Side-chain edits in a minibinder against a WXG repeat protein

The target is a WXG repeat protein from Pseudonocardiaceae.

Target sequence: MATHEETLAQLYLGVENCTNIHNAIQHALSMASGLSELLQNSLGGTGAYDEVGGYSESVRTQLELSAQTVEQTKHAIETLMVRFDVVY

Starting binder sequence: SEEERVRRLVARLLRQLRNAESFLEKALRAFQALRGDGGIPRRSIEFIISVLKAALRVVRAAIRMAEEDANN

The two are predicted to dock like this:
Amino acid sequence: MATHEETLAQLYLGVENCTNIHNAIQHALSMASGLSELLQNSLGGTGAYDEVGGYSESVRTQLELSAQTVEQTKHAIETLMVRFDVVY
Amino acid sequence: SEEERVRRLVARLLRQLRNAESFLEKALRAFQALRGDGGIPRRSIEFIISVLKAALRVVRAAIRMAEEDANN
Repeated sequence: MATHEETLAQLYLGVENCTNIHNAIQHALSMASGLSELLQNSLGGTGAYDEVGGYSESVRTQLELSAQTVEQTKHAIETLMVRFDVVY
Repeated sequence: SEEERVRRLVARLLRQLRNAESFLEKALRAFQALRGDGGIPRRSIEFIISVLKAALRVVRAAIRMAEEDANN
């Protein structure tokens, strides 16, 4: 059975993980943007570009959604921390 | 409840990250298949592959951290 202190520590860890996940997502987005530029410059206007460009676009879309979701998750965990602390 | 909301958000995050991982894997396989194609410069192909592998490592680390939050 987790104590009050153990539960707050777990919530703090969750917030820290969300921050680290968001940073990782931004790093991956930077790499995906560089990839998109390279594909445009190297393969633009070819059939090979159409398929691979689709994968690159899908990666960017999912990472952008993930960045929004992780910030919402971080906020939700912070709200739990406030409610848990007030109730105790 | 807010706890239920956190669980739903973490599940959504994992789905989104796993989707991104899947698309990165498909892109990587496509470029690896092109490696023997003489129509594309080898240097460009190898650089693209290295970027894809680096992005996969980062996304997989994000997935592991999100799985830790799911245990919360």

All structures here are computed models, and the binding outcomes drawn from them are predictions, not measurements.

Step 1. Problem: Ala20, in the binder's first helix, rests against target Leu63. Is the A20Q variant a poorer binder of the target than the starting design? Solution: Yes, it is predicted to be far poorer. Gln20 touches target Gln62 and Leu63 and hydrogen-bonds to the backbone of target Val59, but binder Asn19 loses its hydrogen bond to Gln62, and binder Leu17 and Glu2 lose contacts too. The longer, polar side chain probably crowds a spot where the helices sit close together. The starting sequence remains the working design.

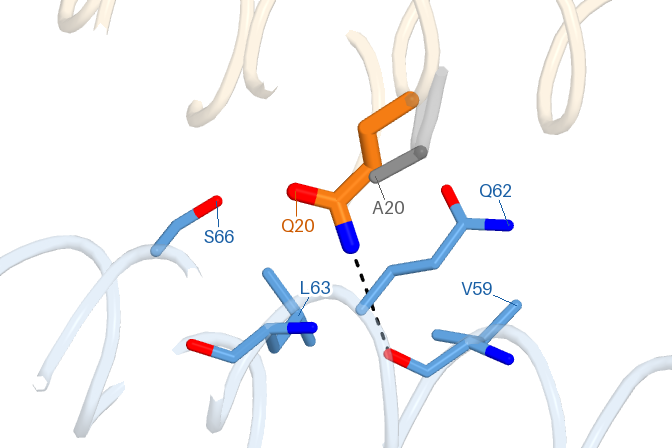
A20Q, with the old side chain in gray, the new one in orange, and target Val59, Gln62, Leu63 and Ser66 in blue. Throughout, dashed lines are the polar contacts of just the one model drawn; the text counts only contacts that most of the models share.

Step 2. Problem: Binder Leu9, in the first helix, lies against target Thr69, Gln72 and Thr73. Is binding to the target worse or better with L9E? Solution: Far worse, by prediction. Glu9 keeps only the contact with Thr73, and binder Glu2 parts from target Ala76. Although this patch of the target is polar, leucine likely covers the carbon-rich parts of its side chains, a job that suits a charged carboxylate poorly.

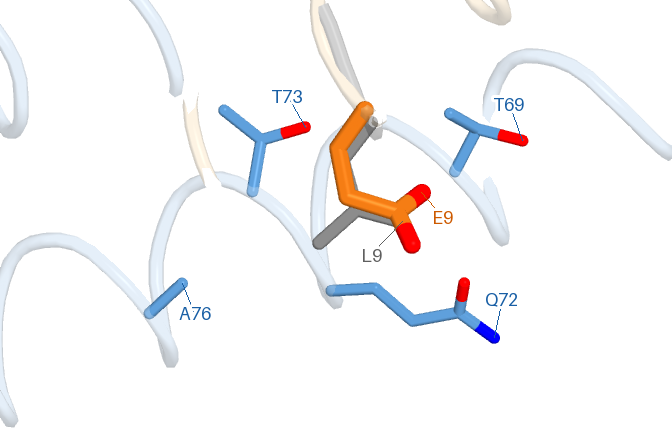
L9E beside target Thr69, Gln72, Thr73 and Ala76.

Step 3. Problem: Ala55, in the binder's second helix, touches target Met31. True or false: relative to the working design, A55I would favor binding to the target. Solution: True, according to the model. Ile55 reaches target Ala32 as well as Met31. Nearby, binder Ile48 gains contact with target Leu39 and binder Val51 with target Leu35, while distant binder Glu2 forms a salt bridge with target Arg83. Isoleucine seems to fill hydrophobic space that alanine leaves open. A55I joins the working design.

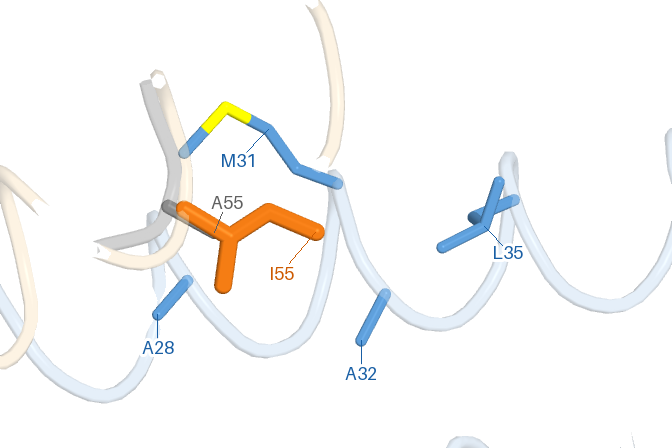
A55I with target Ala28, Met31, Ala32 and Leu35.

Step 4. Problem: Binder Leu13, in the first helix, sits among target Ile21, Ser66 and Val70. What happens to binding if we go with L13V? Solution: Predicted binding gets weaker. Val13 keeps Val70 and picks up target Thr69, but no longer reaches Ile21 or Ser66. A new hydrogen bond from binder Gln16 to the Ser66 backbone apparently does not compensate. Valine is still hydrophobic, so its shorter reach is the likely trouble, and leucine stays.

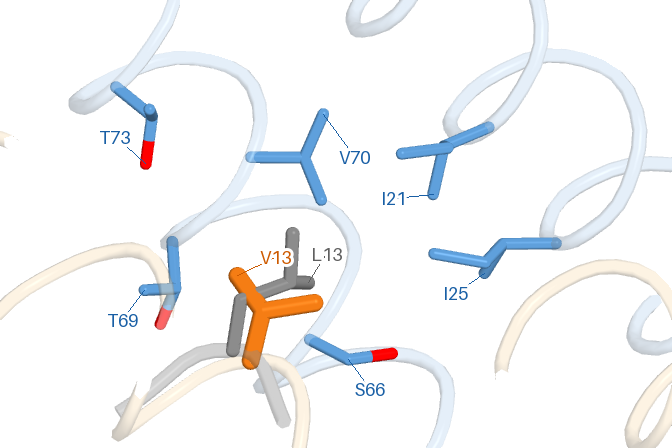
L13V among target Ile21, Ser66, Thr69 and Val70.

Step 5. Problem: One turn along, binder Leu17 contacts target Ile25 and Ser66. Does L17F strengthen binding to the target? Solution: No, modeled binding gets much weaker. Phe17 keeps these partners and adds target Ile21. However, binder Leu13 trades Ile21 for target Thr69, binder Ala20 comes away from target Leu63, and the salt bridge of binder Glu2 is lost. The ring probably makes room for itself at its neighbors' expense, and the edit is dropped.

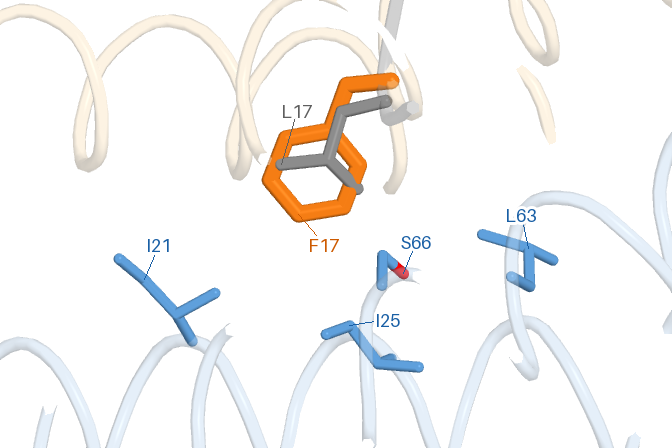
L17F next to target Ile21, Ile25, Leu63 and Ser66.

Step 6. Problem: Binder Ala66, late in the second helix, only grazes target Ile21. Is the A66I variant a poorer binder than the working design? Solution: No, it is predicted to be about equivalent. Ile66 also just brushes Ile21. Elsewhere, binder Leu13 shifts from Ile21 to target Thr69, and binder Glu2 loses its salt bridge. The extra hydrophobic bulk seems to find little target surface to cover, so alanine is retained.

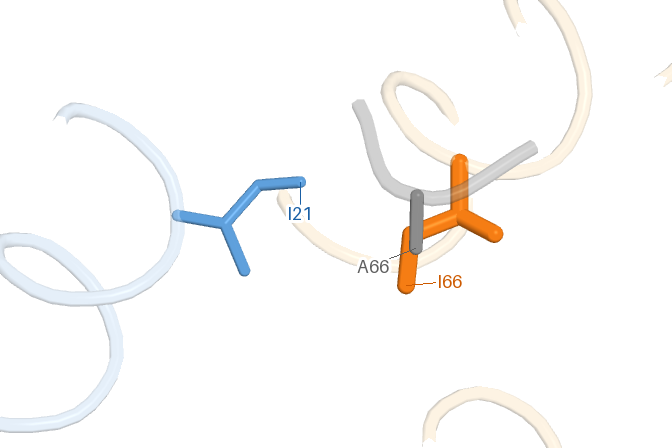
A66I and target Ile21.

Step 7. Problem: Binder Leu13 spans target Ile21, Ser66 and Val70 in the working design. Is binding worse or better with L13G? Solution: Worse, in the prediction. Gly13 makes only glancing contact with target Ser66 and Thr69, and the salt bridge of binder Glu2 disappears. Together with step 4, this suggests that the position needs a side chain long enough to fill the space between these target residues. Glycine may also make the helix less stable. Leucine stays.

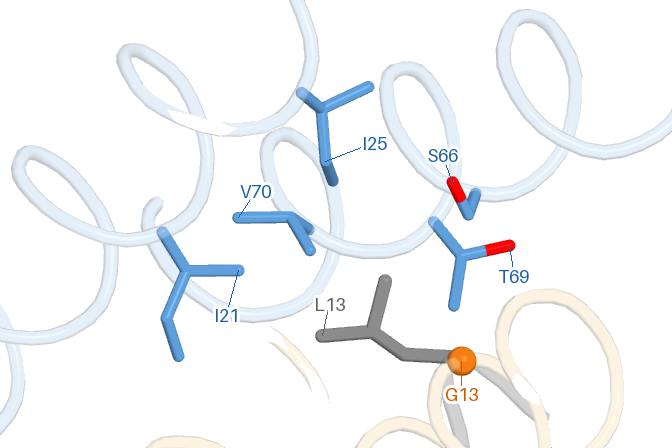
L13G with target Ile21, Ile25, Ser66, Thr69 and Val70.

Step 8. Problem: Binder Ile48, in the second helix, meets target Leu35, Leu38 and Leu39. True or false: relative to the working design, I48F would favor binding. Solution: False; binding is expected to be essentially unaffected. Phe48 holds the same leucines and extends to target Leu43. This hydrophobic patch appears to have room for a ring, but isoleucine may already cover what matters, and it is kept.

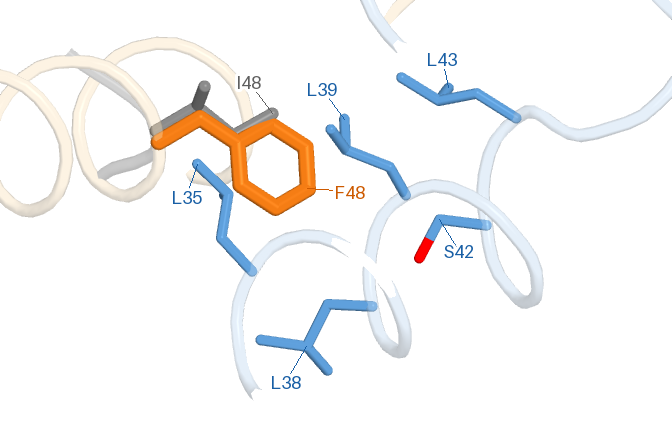
I48F alongside target Leu35, Leu38, Leu39, Ser42 and Leu43.

Step 9. Problem: Ile40 lies in the loop between the binder's helices and has no consistent contact with the target in the working design. What happens to binding if we go with I40T? Solution: Nothing really; the prediction is roughly unchanged. Thr40 finds no lasting partner either, and binder Glu2 loses its salt bridge. With so little of this side chain against the target, its polarity probably matters little. The edit is not carried forward.

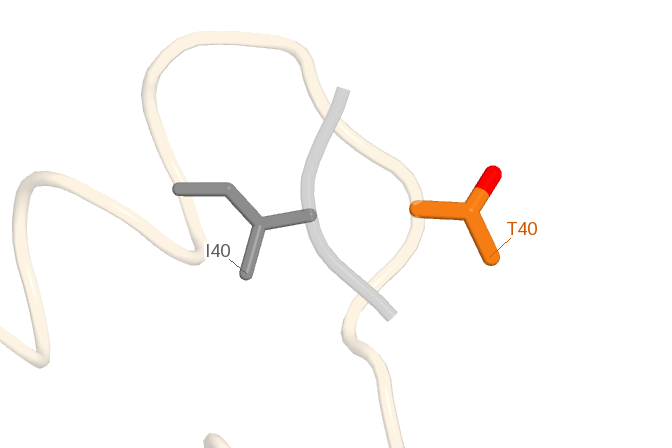
I40T, with the old binder laid onto the new pose and no target residue near enough to draw.

Step 10. Problem: Binder Ile55 lies against target Met31 and Ala32. Does I55V strengthen binding to the target? Solution: No, computed binding gets weaker. Val55 touches Met31 but falls short of Ala32, just as alanine does. Valine branches like isoleucine and is only one carbon smaller, which points to reach as the useful property here. Isoleucine stays.

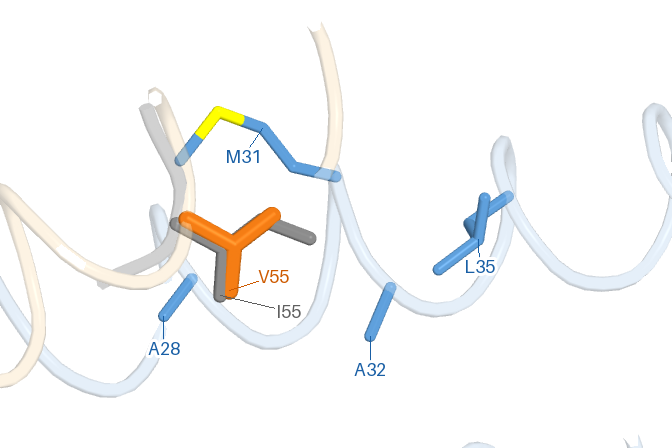
I55V near target Ala28, Met31, Ala32 and Leu35.

Step 11. Problem: The same binder Ile55, touching target Met31 and Ala32, now gives way to an unbranched side chain. Is the I55M variant a poorer binder than the working design? Solution: No, the model makes it about equivalent. Met55 contacts both Met31 and Ala32, although binder Leu34, Ile48 and Val51 lose touch with target Ala48, Leu39 and Leu35, respectively. Across all the residues tried here, hydrophobic length sufficient to meet Ala32 seems more important than branching. The working design keeps isoleucine.

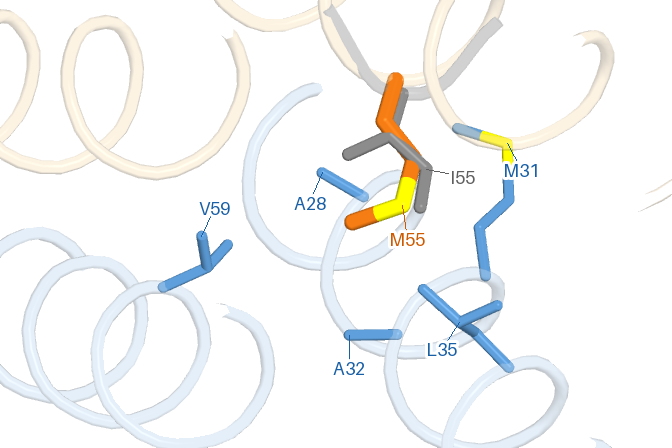
I55M with target Ala28, Met31, Ala32, Leu35 and Val59.

Step 12. Problem: Binder Lys26, in the first helix, leans on target Tyr55. Is binding worse or better with K26R? Solution: Neither; predicted binding is about the same. Arg26 also leans on Tyr55, while the salt bridge of binder Glu2 drops out. Both side chains are long and positively charged, and they presumably serve equally well beside the aromatic ring. Lysine remains.

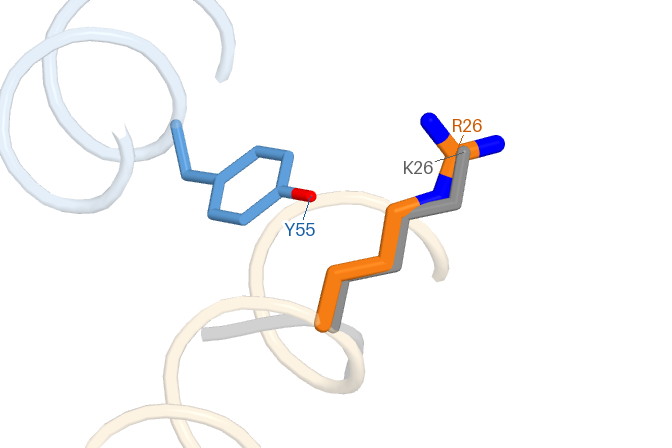
K26R and target Tyr55.

Step 13. Problem: Binder Asp69, near the end of the second helix, touches target Asn17 and hydrogen-bonds to it. True or false: relative to the working design, D69L would favor binding. Solution: True, as predicted by the model. Leu69 gives up Asn17 and settles against target Gly14. Binder Val58 gains target Ala28, while binder Leu34 loses target Ala48. Glycine leaves a hollow on a helix surface, and covering it with leucine may be worth more than a hydrogen bond that competes with water. D69L is carried forward.

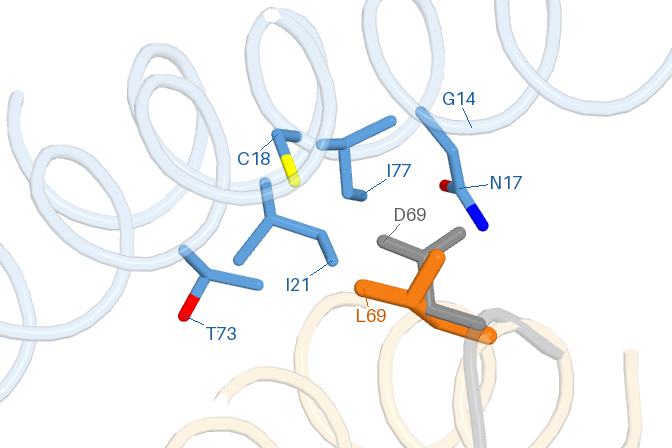
D69L with target Gly14, Asn17, Cys18, Ile21, Thr73 and Ile77.

Step 14. Problem: Binder Glu2, at the start of the first helix, touches target Ala76, Thr79 and Leu80 and forms a salt bridge with target Arg83. What happens to binding if we go with E2D? Solution: Very little, by prediction. The shorter Asp2 keeps Leu80 and the salt bridge but lets go of Ala76 and Thr79. These contacts at the end of the interface probably contribute little. Glutamate stays.

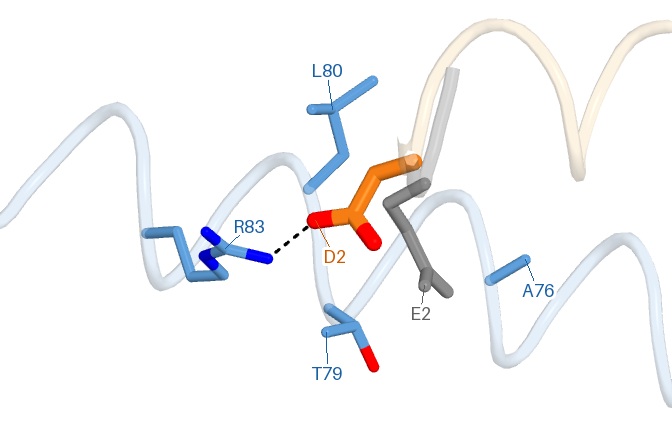
E2D beside target Ala76, Thr79, Leu80 and Arg83.

Step 15. Problem: Next door, binder Glu3 contacts target Leu80. Does E3N strengthen binding to the target? Solution: No, modeled binding stays about the same. Asn3 makes the same contact with Leu80. The glutamate has no salt bridge with the target to lose, which may be why removing its charge has little effect. The working design is unchanged.

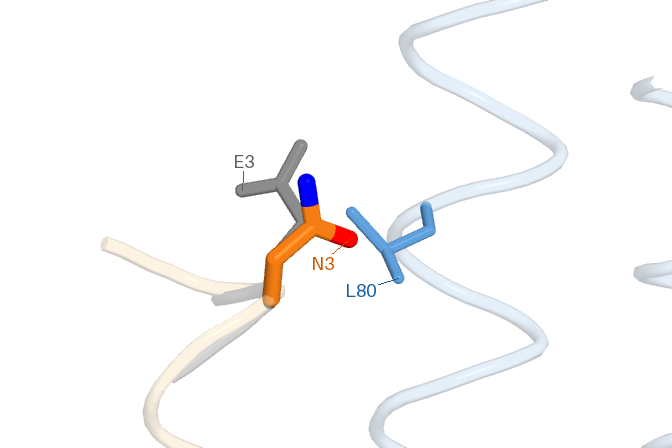
E3N and target Leu80.

Step 16. Problem: Binder Phe31, late in the first helix, presses against target Leu39, Leu43 and Val52. Is the F31V variant a poorer binder than the working design? Solution: No, it is predicted to be a better binder. Val31 itself keeps only Val52, but binder Leu34 now meets target Leu43 and Ala48, and binder Ile48 also reaches Leu43. Removing the bulky ring plausibly lets the surrounding side chains fit more closely against the target. F31V enters the working design.

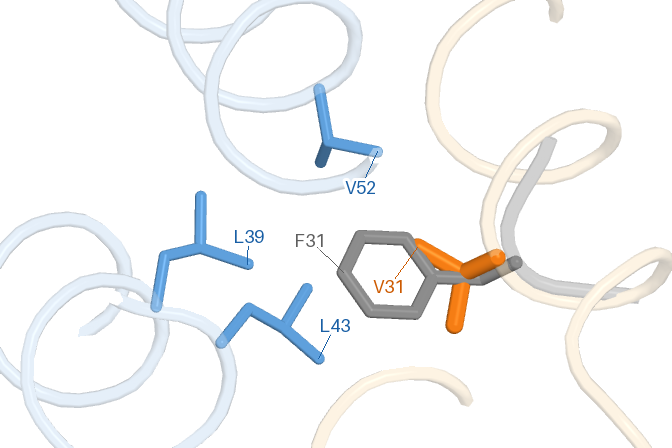
F31V with target Leu39, Leu43 and Val52.

Step 17. Problem: Binder Val59, in the second helix, makes only faint contact with target Ala28 and Leu63. Is binding worse or better with V59Y? Solution: Much worse, in the model. Tyr59 lies against Ala28, Leu63 and the target's own Val59, and binder Gln16 gains a hydrogen bond to the backbone of target Ser66. Yet binder Leu17, Ile55 and Val58 part from target Ser66, Ala32 and Met31, respectively. The tyrosine likely acts as a wedge, spoiling more packing than it supplies, so valine stays.

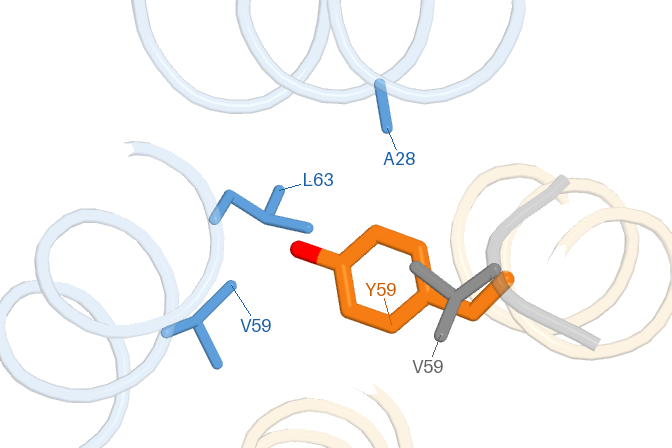
Binder V59Y with target Ala28, Val59 and Leu63.

Step 18. Problem: Binder Phe23, in the first helix, covers target Ser58 and Gln62. True or false: relative to the working design, F23V would favor binding. Solution: False; computed binding is about the same. Val23 keeps Ser58 and exchanges Gln62 for target Tyr55 and Val59. One set of contacts seems to offset the other, suggesting that the ring is not essential. The edit is not adopted.

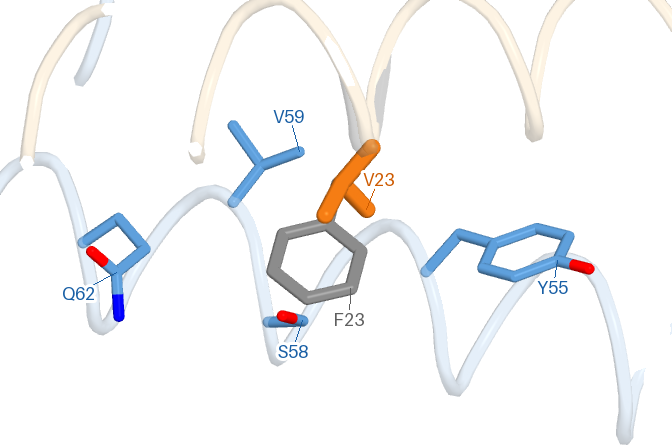
F23V near target Tyr55, Ser58, Val59 and Gln62.

The best design overall carries F31V+A55I+D69L. It is predicted to bind far better than the starting design, and its interface is modeled with confidence.

Final binder sequence: SEEERVRRLVARLLRQLRNAESFLEKALRAVQALRGDGGIPRRSIEFIISVLKAILRVVRAAIRMAEELANN

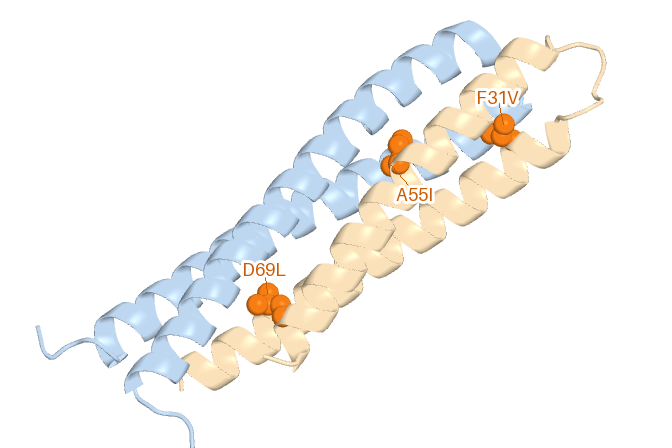
The whole final complex, with the target in pale blue, the binder in pale orange and the side chains of F31V+A55I+D69L as orange spheres.

For this target, the predictions favor a long, mostly hydrophobic face spread over both binder helices, with each side chain sized to its space. On the first helix, they favor leucine at 9 against target Gln72 and Thr73, at 13 against target Ile21, Ser66 and Val70, and at 17 against target Ile25. Smaller residues do better farther along: alanine at 20 opposite target Leu63, and valine at 31 opposite target Val52. Binder Gln16 and Asn19 supply hydrogen bonds to target Thr69 and Gln62, though no edit tests their worth.

On the second helix, the predictions favor isoleucine or methionine at 55 to reach target Ala32, a compact residue such as valine at 59, and leucine at 69 over target Gly14. Binder positions 2, 3, 23, 26, 40, 48 and 66 each tolerate the alternative tried, without a clear gain.

The largest predicted losses come from adding bulk at binder positions 17, 20 or 59, or from placing glutamate at 9. Shortening the side chain at 13 or 55 is also best avoided. A larger residue can gain contacts while its neighbors lose theirs, so judge each edit by the fit of the whole face.